Interviewer: The surface our nanobody covers spans helix, strand and loop on a DUF4936 family protein from Polynucleobacter.

The target sequence, possibly a single domain, is: MTLYVYFKFFVSDHPMIAGSIREMQEQLLLEYPSLNCDLLKRPHADEEGRETWMEVYRGVASEPSQFIERLKELAFKNDLPQPRRNEIFISID

The starting nanobody is: QVQLVESGGGVVQTGDSLMLSCTVSGHTFSNTDLGWFRQTPRKQREFVAAILKSSGSEIYGNSVKGRFTVSRDNAKNMVYLRMNSLKPEDTAVYFCAVLNDDDDDDDDGDFKAYWGQGTQVTVSS

Predicted structure:
């Protein structure tokens, strides 16, 4: 199961965000050893100057509620931009 | 539209307790995550506490865990922050927030948290 989490923000409001997200993802890898993480962004900011970034979590359990709640906790504790939007996909096989 | 009004701030002494209240109107209160944040002029906004819609789980920032309690009253559309054992470091403007995280498929949807105007808490030594 793959979880996609994305958010819009002004980069000037969160100058250390890439480091904060990488640290959070490293913590998640310690807790969920089968997890695979990625961090992406749209190539361009919107008309207001906000960037859109996306976290990708592959290898999430079929009942993802504990992982999603833990991720929310870490996102709050790392002062990541709010709100955050989740989408869940499964493999076609 | 969504309106958030904080109240209960003030000037207190180190070791005192204080309870903040936030009234939320104009949105589905029971179907959202609710949070408290604080800000001083020299620092970026800091996470204080949140209460999740799905589980009712309470999440606390490390600096306030064990001293602060977040709660909600769905019948009154209110969220509360009880602050015990206050320290000068807790001096800040406190904001409540509605943190929408529903699984909406609309890519072009406005990603907008709703914030109150804030209430000042000052803790004297």
């Amino acid at each position: 199961m793959t979880l996609y989490v994305y958010f819009k923000f002004f980069v000037s409001d969160h100058p250390m965000i890439a480091g904060s997200i990488r640290e959070m993802q490293e913590q998640l890898l310690l807790e969920y050893p089968s997890l695979n993480c990625d961090l992406l962004k749209r190539p361009h900011a919107d008309e207001e100057g906000r960037e859109t970034w996306m976290e990708v979590y592959r290898g999430v359990a079929s009942e993802p509620s504990q992982f999603i709640e833990r991720l929310k906790e870490l996102a709050f504790k790392n002062d990541l931009p709010q709100p955050r939007r989740n989408e869940i996909f499964i493999s076609i096989d | 539209q969504v309106q958030l009004v904080e109240s209960g701030g003030g000037v207190v002494q180190t070791g005192d307790s204080l309870m903040l209240s936030c009234t939320v109107s104009g949105h589905t209160f029971s179907n959202t995550d609710l949070g408290w944040f604080r800000q001083t002029p020299r620092k970026q906004r800091e996470f204080v506490a949140a209460i999740l819609k799905s589980s009712g789980s309470e999440i606390y920032g490390n600096s306030v865990k064990g001293r602060f309690t977040v709660s909600r009253d769905n019948a009154k559309n209110m969220v509360y922050l009880r602050m015990n054992s206050l320290k000068p470091e807790d001096t800040a403007v406190y904001f409540c927030a509605v943190l929408n995280d529903d699984d909406d498929d609309d890519d072009d949807g406005d990603f907008k948290a709703y914030w109150g105007q804030g209430t000042q808490v000052t803790v004297s030594s």

What lies on that surface?

Designer: A target helix presents Glu69, Lys72, Glu73 and Phe76, followed by loop residues Asp79, Gln82 and Pro83, with Lys8 and Arg85 on strands. Numbering is sequential along each chain, not by an antibody scheme. Every structure and binding effect we discuss is computed rather than measured.

Interviewer: Each round changes the nanobody and is compared with the best design so far. What does G109S in CDR3 do?

Designer: The predicted effect is neutral. Gly109 only grazes the target's Arg85, and serine finds no lasting partner, so little is at stake. The starting design stays.

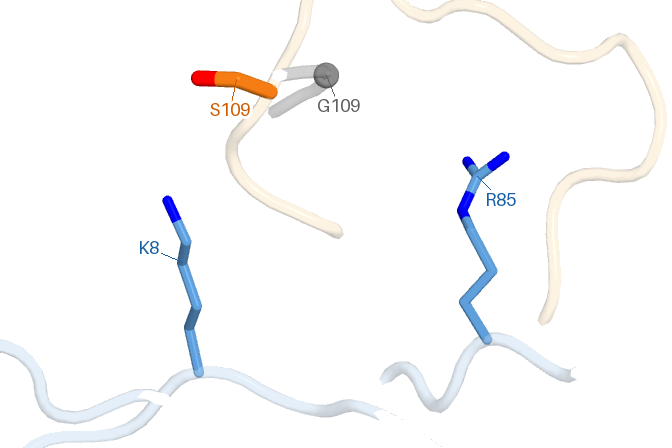
G109S near the target's Lys8 and Arg85, with the old side chain gray, the new one orange and target residues blue. Here and below, any dashes link polar atoms that lie close in one sampled model; the discussion ignores those that don't recur across predictions.

Interviewer: And L52K, in CDR2?

Designer: Here the predicted effect is strongly negative. Leu52 rests against the target's Glu69 and Lys72, whereas the lysine variant has no reliable modelled pose. Lysine might pair with the glutamate, but it could also repel Lys72, and it lacks leucine's compact, greasy shape.

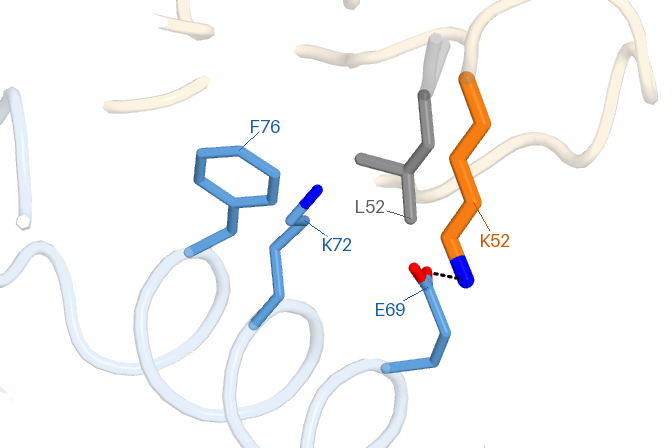
L52K with the target's Glu69, Lys72 and Phe76.

Interviewer: What about D33Y in CDR1?

Designer: It has a large negative predicted effect. Asp33 forms a salt bridge with the target's Lys72; with tyrosine, the binder cannot be placed confidently. Losing the charge or adding a bulky ring could each be responsible.

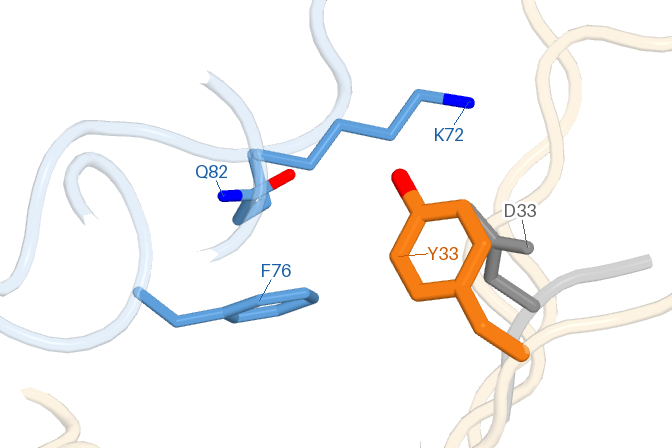
D33Y with the target's Lys72, Phe76 and Gln82.

Interviewer: How does L52F fare?

Designer: The predicted effect is sharply negative, and the pose is again uncertain. Phenylalanine is hydrophobic like leucine, so that property alone seems insufficient. Taken with lysine, this suggests that the space beside the target's Glu69 and Lys72 suits leucine's size and shape.

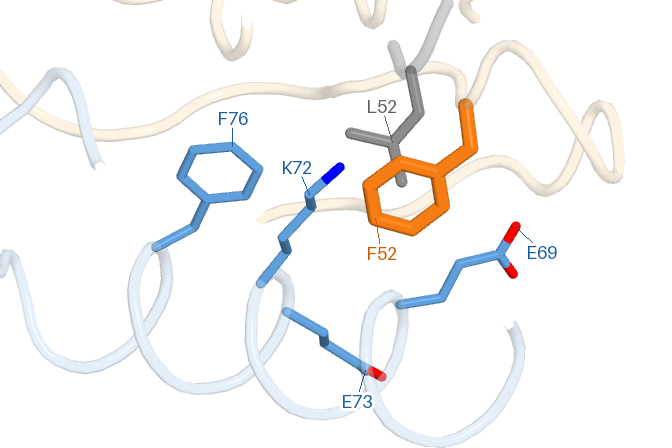
L52F with the target's Glu69, Lys72, Glu73 and Phe76.

Interviewer: What happens with F29I in CDR1?

Designer: The predicted effect is positive, and the mutation is carried forward. Neither residue keeps contact with the target, so the interface doesn't explain the gain. Isoleucine may change how the loop settles against the nanobody's own body.

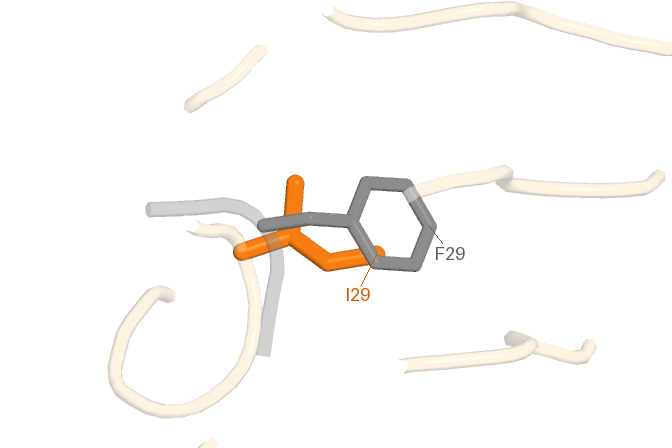
F29I, with no target residue close enough to draw.

Interviewer: And A113L in CDR3?

Designer: That brings a large negative predicted effect. Ala113 sits against the target's Pro83. Leucine reaches Gln82 as well, but the binder's framework Phe37 loses the target's Phe76. The extra bulk may push the binder off its seat.

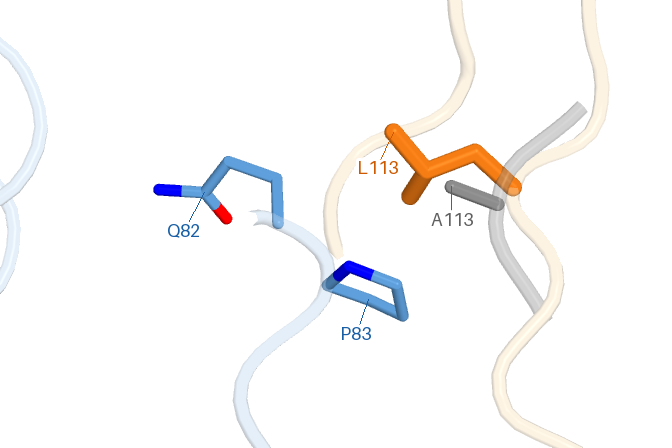
A113L with the target's Gln82 and Pro83.

Interviewer: What about A113G?

Designer: Its predicted effect is positive, so it joins F29I in the best design so far. Glycine only brushes the target's Pro83, while the binder's Lys112 gains a salt bridge to the target's Glu48, though it also approaches the like-charged Arg50. Removing the methyl group may give CDR3 room or flexibility to reach that loop.

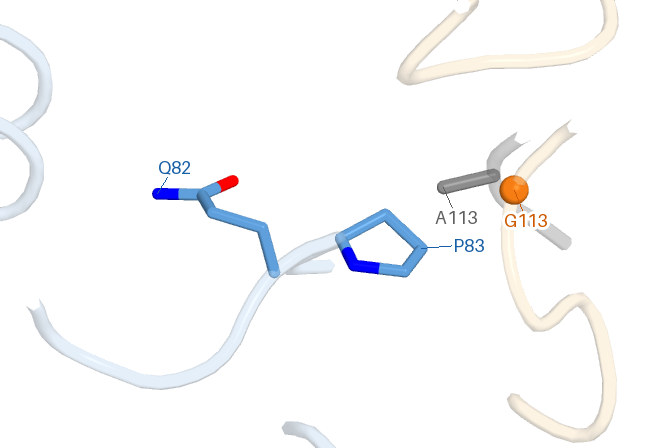
A113G with the target's Gln82 and Pro83.

Interviewer: Next come L34V in CDR1 and K112R in CDR3, together.

Designer: The pair has a positive predicted effect, and both are kept. Position 34 has no lasting target contact either way. Arg112, like the lysine, pairs with the target's Glu48 and lies near Arg50. The binder's Asp110 loses a salt bridge to the target's Lys8, but also an unfavorable approach to its Asp46. Neither mutation can be credited alone.

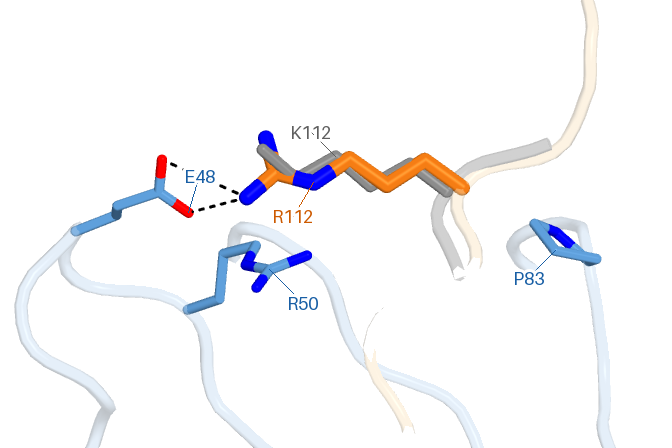
K112R with the target's Glu48, Arg50 and Pro83.

Interviewer: What does A50M do in CDR2?

Designer: The predicted effect is negative. Alanine and methionine both touch the target's Phe76, but with methionine the binder's Ile59 loses that ring. Crowding may outweigh the gains elsewhere, which include a salt bridge from the binder's Asp101 to the target's Lys72.

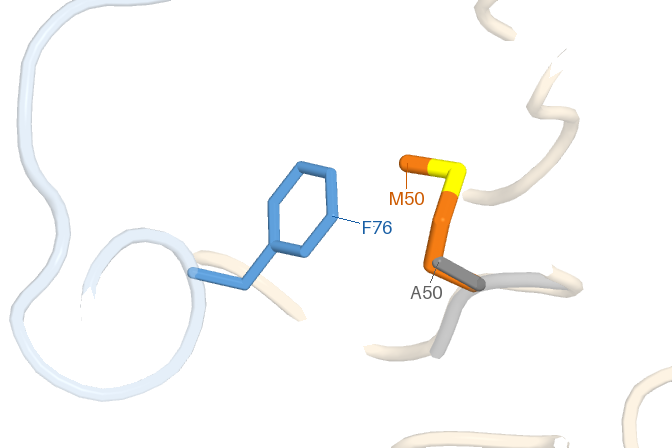
A50M with the target's Phe76.

Interviewer: And S57A, also in CDR2?

Designer: There is essentially no predicted effect, and the best design so far stands. Ser57 hydrogen-bonds to the target's Glu69, which alanine merely skims. That bond appears dispensable on its own.

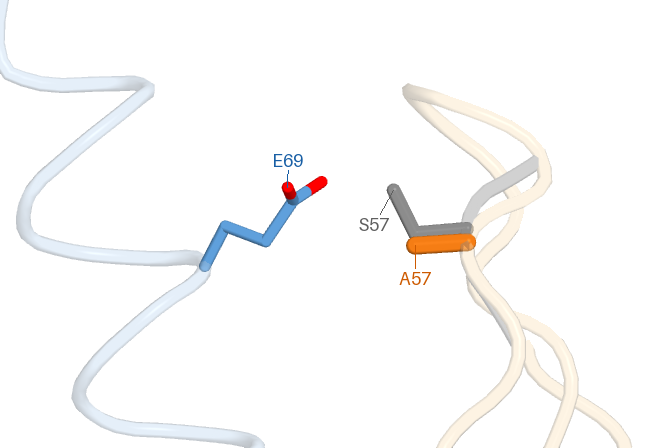
S57A with the target's Glu69.

Interviewer: How about S57T?

Designer: The predicted effect is neutral too, so serine stays. Threonine has a hydroxyl, yet it makes only glancing contact with the target's Glu69 in place of serine's hydrogen bond. The position seems tolerant of small residues.

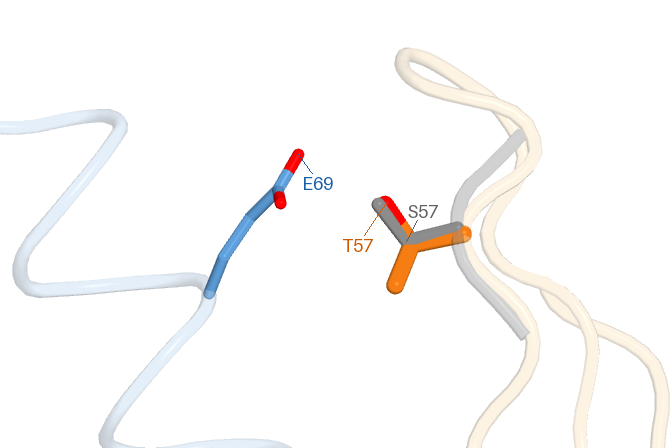
S57T with the target's Glu69.

Interviewer: What comes of D104S in CDR3?

Designer: Its predicted effect is negligible, and it isn't adopted. Asp104 lightly touches the target's Arg85, and serine holds no contact. This member of the loop's aspartate run probably contributes little.

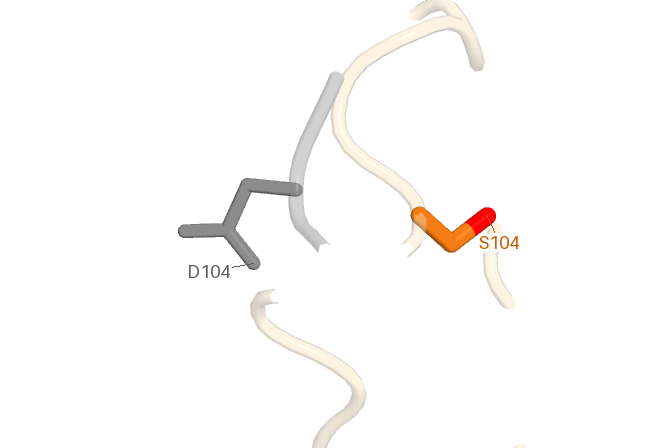
D104S, with the old binder laid onto the new pose and no target residue close enough to draw.

Interviewer: And S55D in CDR2?

Designer: The predicted effect is heavily negative. Ser55 hydrogen-bonds to the target's Glu69, whereas aspartate puts a negative charge beside it, and the binder's Ser57 loses its bond to Glu69 too. Repulsion is the likely cause, and new contacts from the binder's Phe111 to the target's Tyr6 and Arg85 don't compensate.

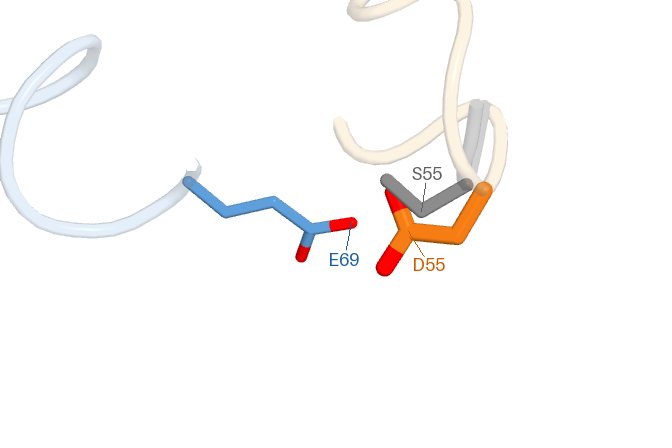
S55D with the target's Glu69.

Interviewer: What about G113R?

Designer: A strongly negative effect is predicted. Where glycine just brushes the target's Pro83, arginine lies against Gln82 and hydrogen-bonds to its backbone. But the binder's Phe37 loses Gln82, Ser57 loses its bond to the target's Glu69, and Arg112 its salt bridge to the target's Glu48. Although the binder's Phe111 gains strand contacts, bulk at 113 again seems to disturb the wider fit.

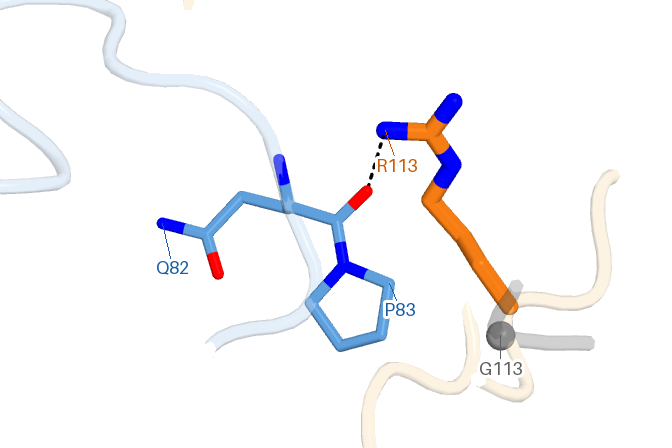
G113R with the target's Gln82 and Pro83.

Interviewer: Now I59E in CDR2, together with D110W in CDR3.

Designer: Their joint predicted effect is very negative. Ile59 lies against the target's Glu73 and Phe76, while Asp110 pairs with the target's Arg50, close to Glu48. The variant has no dependable pose. Glutamate could repel Glu73, and tryptophan gives up a salt bridge, but the two can't be separated.

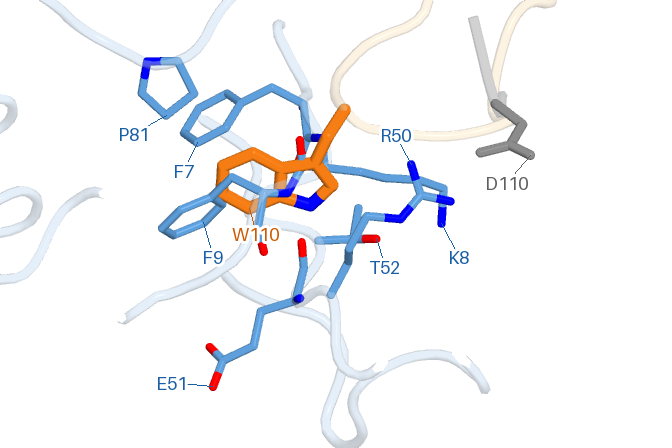
D110W, laid onto the earlier design's pose, with the target's Phe7, Lys8, Phe9, Arg50, Glu51, Thr52 and Pro81.

Interviewer: And D104A with G113P?

Designer: Together they have a large negative predicted effect. Ala104 gives up a faint contact with the target's Arg85, while Pro113 presses on the target's Gln82 and Pro83, which glycine leaves largely free. The binder's Gln44 and Phe111 also gain contacts. Since serine is tolerated at 104, I suspect the rigid proline, though this round doesn't isolate it.

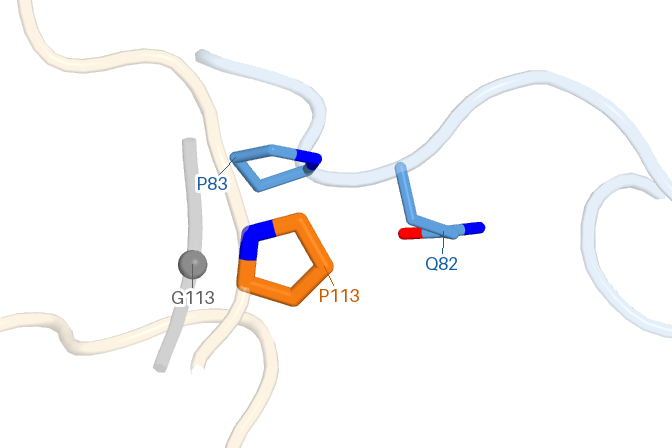
G113P with the target's Gln82 and Pro83.

Interviewer: What does F111P do in CDR3?

Designer: For this one the predicted effect is negative. Phe111 rests on the target's Pro83, while proline meets Tyr6 and Arg85 instead. The binder's Asp110 now touches the target's Lys8, and Trp115 its Gln82. Losing the aromatic ring against Pro83, or stiffening the loop, may cost more than these contacts return.

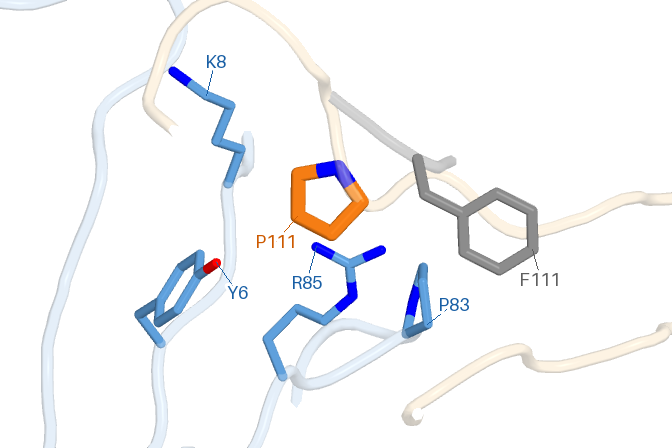
F111P with the target's Tyr6, Lys8, Pro83 and Arg85.

Interviewer: How about D33G combined with S55P?

Designer: The predicted effect is severely negative, with no trustworthy pose. The pair removes both Asp33's salt bridge to the target's Lys72 and Ser55's hydrogen bond to its Glu69. Either could matter, although tyrosine and glycine at 33 share the loss of the negative charge.

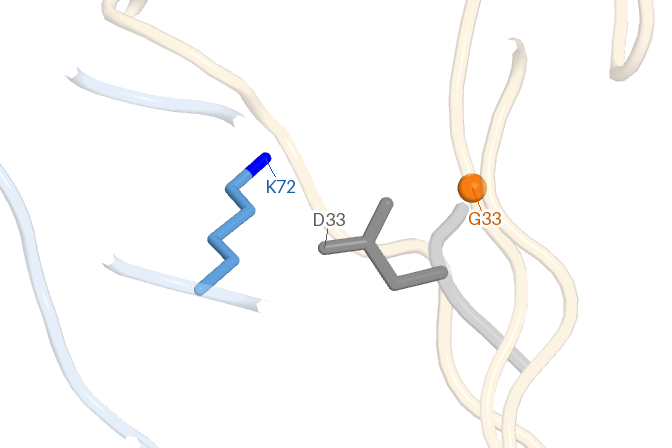
D33G with the target's Lys72.

Interviewer: And I59Q?

Designer: Its predicted effect is negative, by a wide margin. Glutamine still touches the target's Glu73 and adds a hydrogen bond to it, but loses isoleucine's contact with Phe76. The binder's Leu52 now meets that ring, and Ser57 loses its bond to the target's Glu69. A polar bond seems a poor trade for hydrophobic cover.

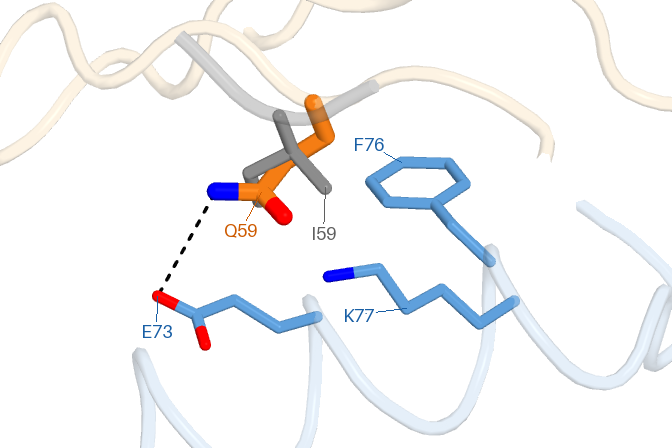
I59Q with the target's Glu73, Phe76 and Lys77.

Interviewer: Which design is best overall?

Designer: The one carrying F29I, L34V, K112R and A113G. Its predicted binding is far better than the start's, and its interface is modelled confidently.

Its sequence is: QVQLVESGGGVVQTGDSLMLSCTVSGHTISNTDVGWFRQTPRKQREFVAAILKSSGSEIYGNSVKGRFTVSRDNAKNMVYLRMNSLKPEDTAVYFCAVLNDDDDDDDDGDFRGYWGQGTQVTVSS

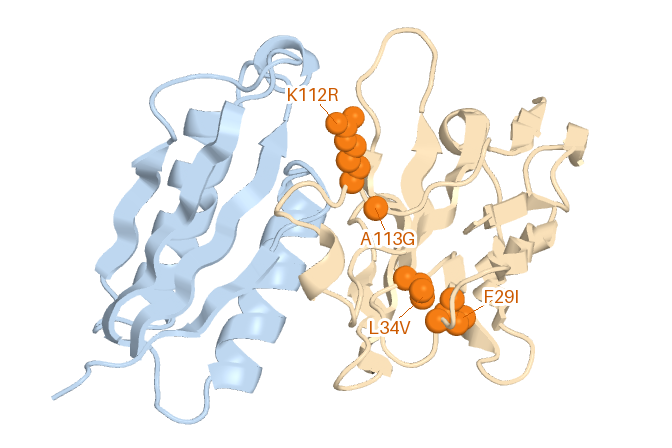
The whole final complex, with the target pale blue, the binder pale orange and the side chains that differ from the start as orange spheres.

Interviewer: So what does this target want from a binder?

Designer: The predictions favor hydrophobic cover for the target's Phe76, supplied by the binder's Phe37, Phe47, Ala50, Ile59 and Leu99, with Phe47 also making a backbone hydrogen bond to the target's Asp79. Position 50 does better small, and 59 nonpolar. Along the helix, they favor Asp33 opposite the target's Lys72, leucine at 52 and serine at 55 beside the target's Glu69, while 57 accepts other small residues.

In CDR3, they favor Phe111 against the target's Pro83 and glycine at 113. The best design also pairs its Asp110 with the target's Arg50 and its Arg112 with the target's Glu48, and carries Ile29 and Val34 away from the interface. The things to avoid are bulk at 50 or 113, a long charged or aromatic side chain at 52, a negative charge facing the target's Glu69, and any new contact that costs the binder its fit around the target's Phe76.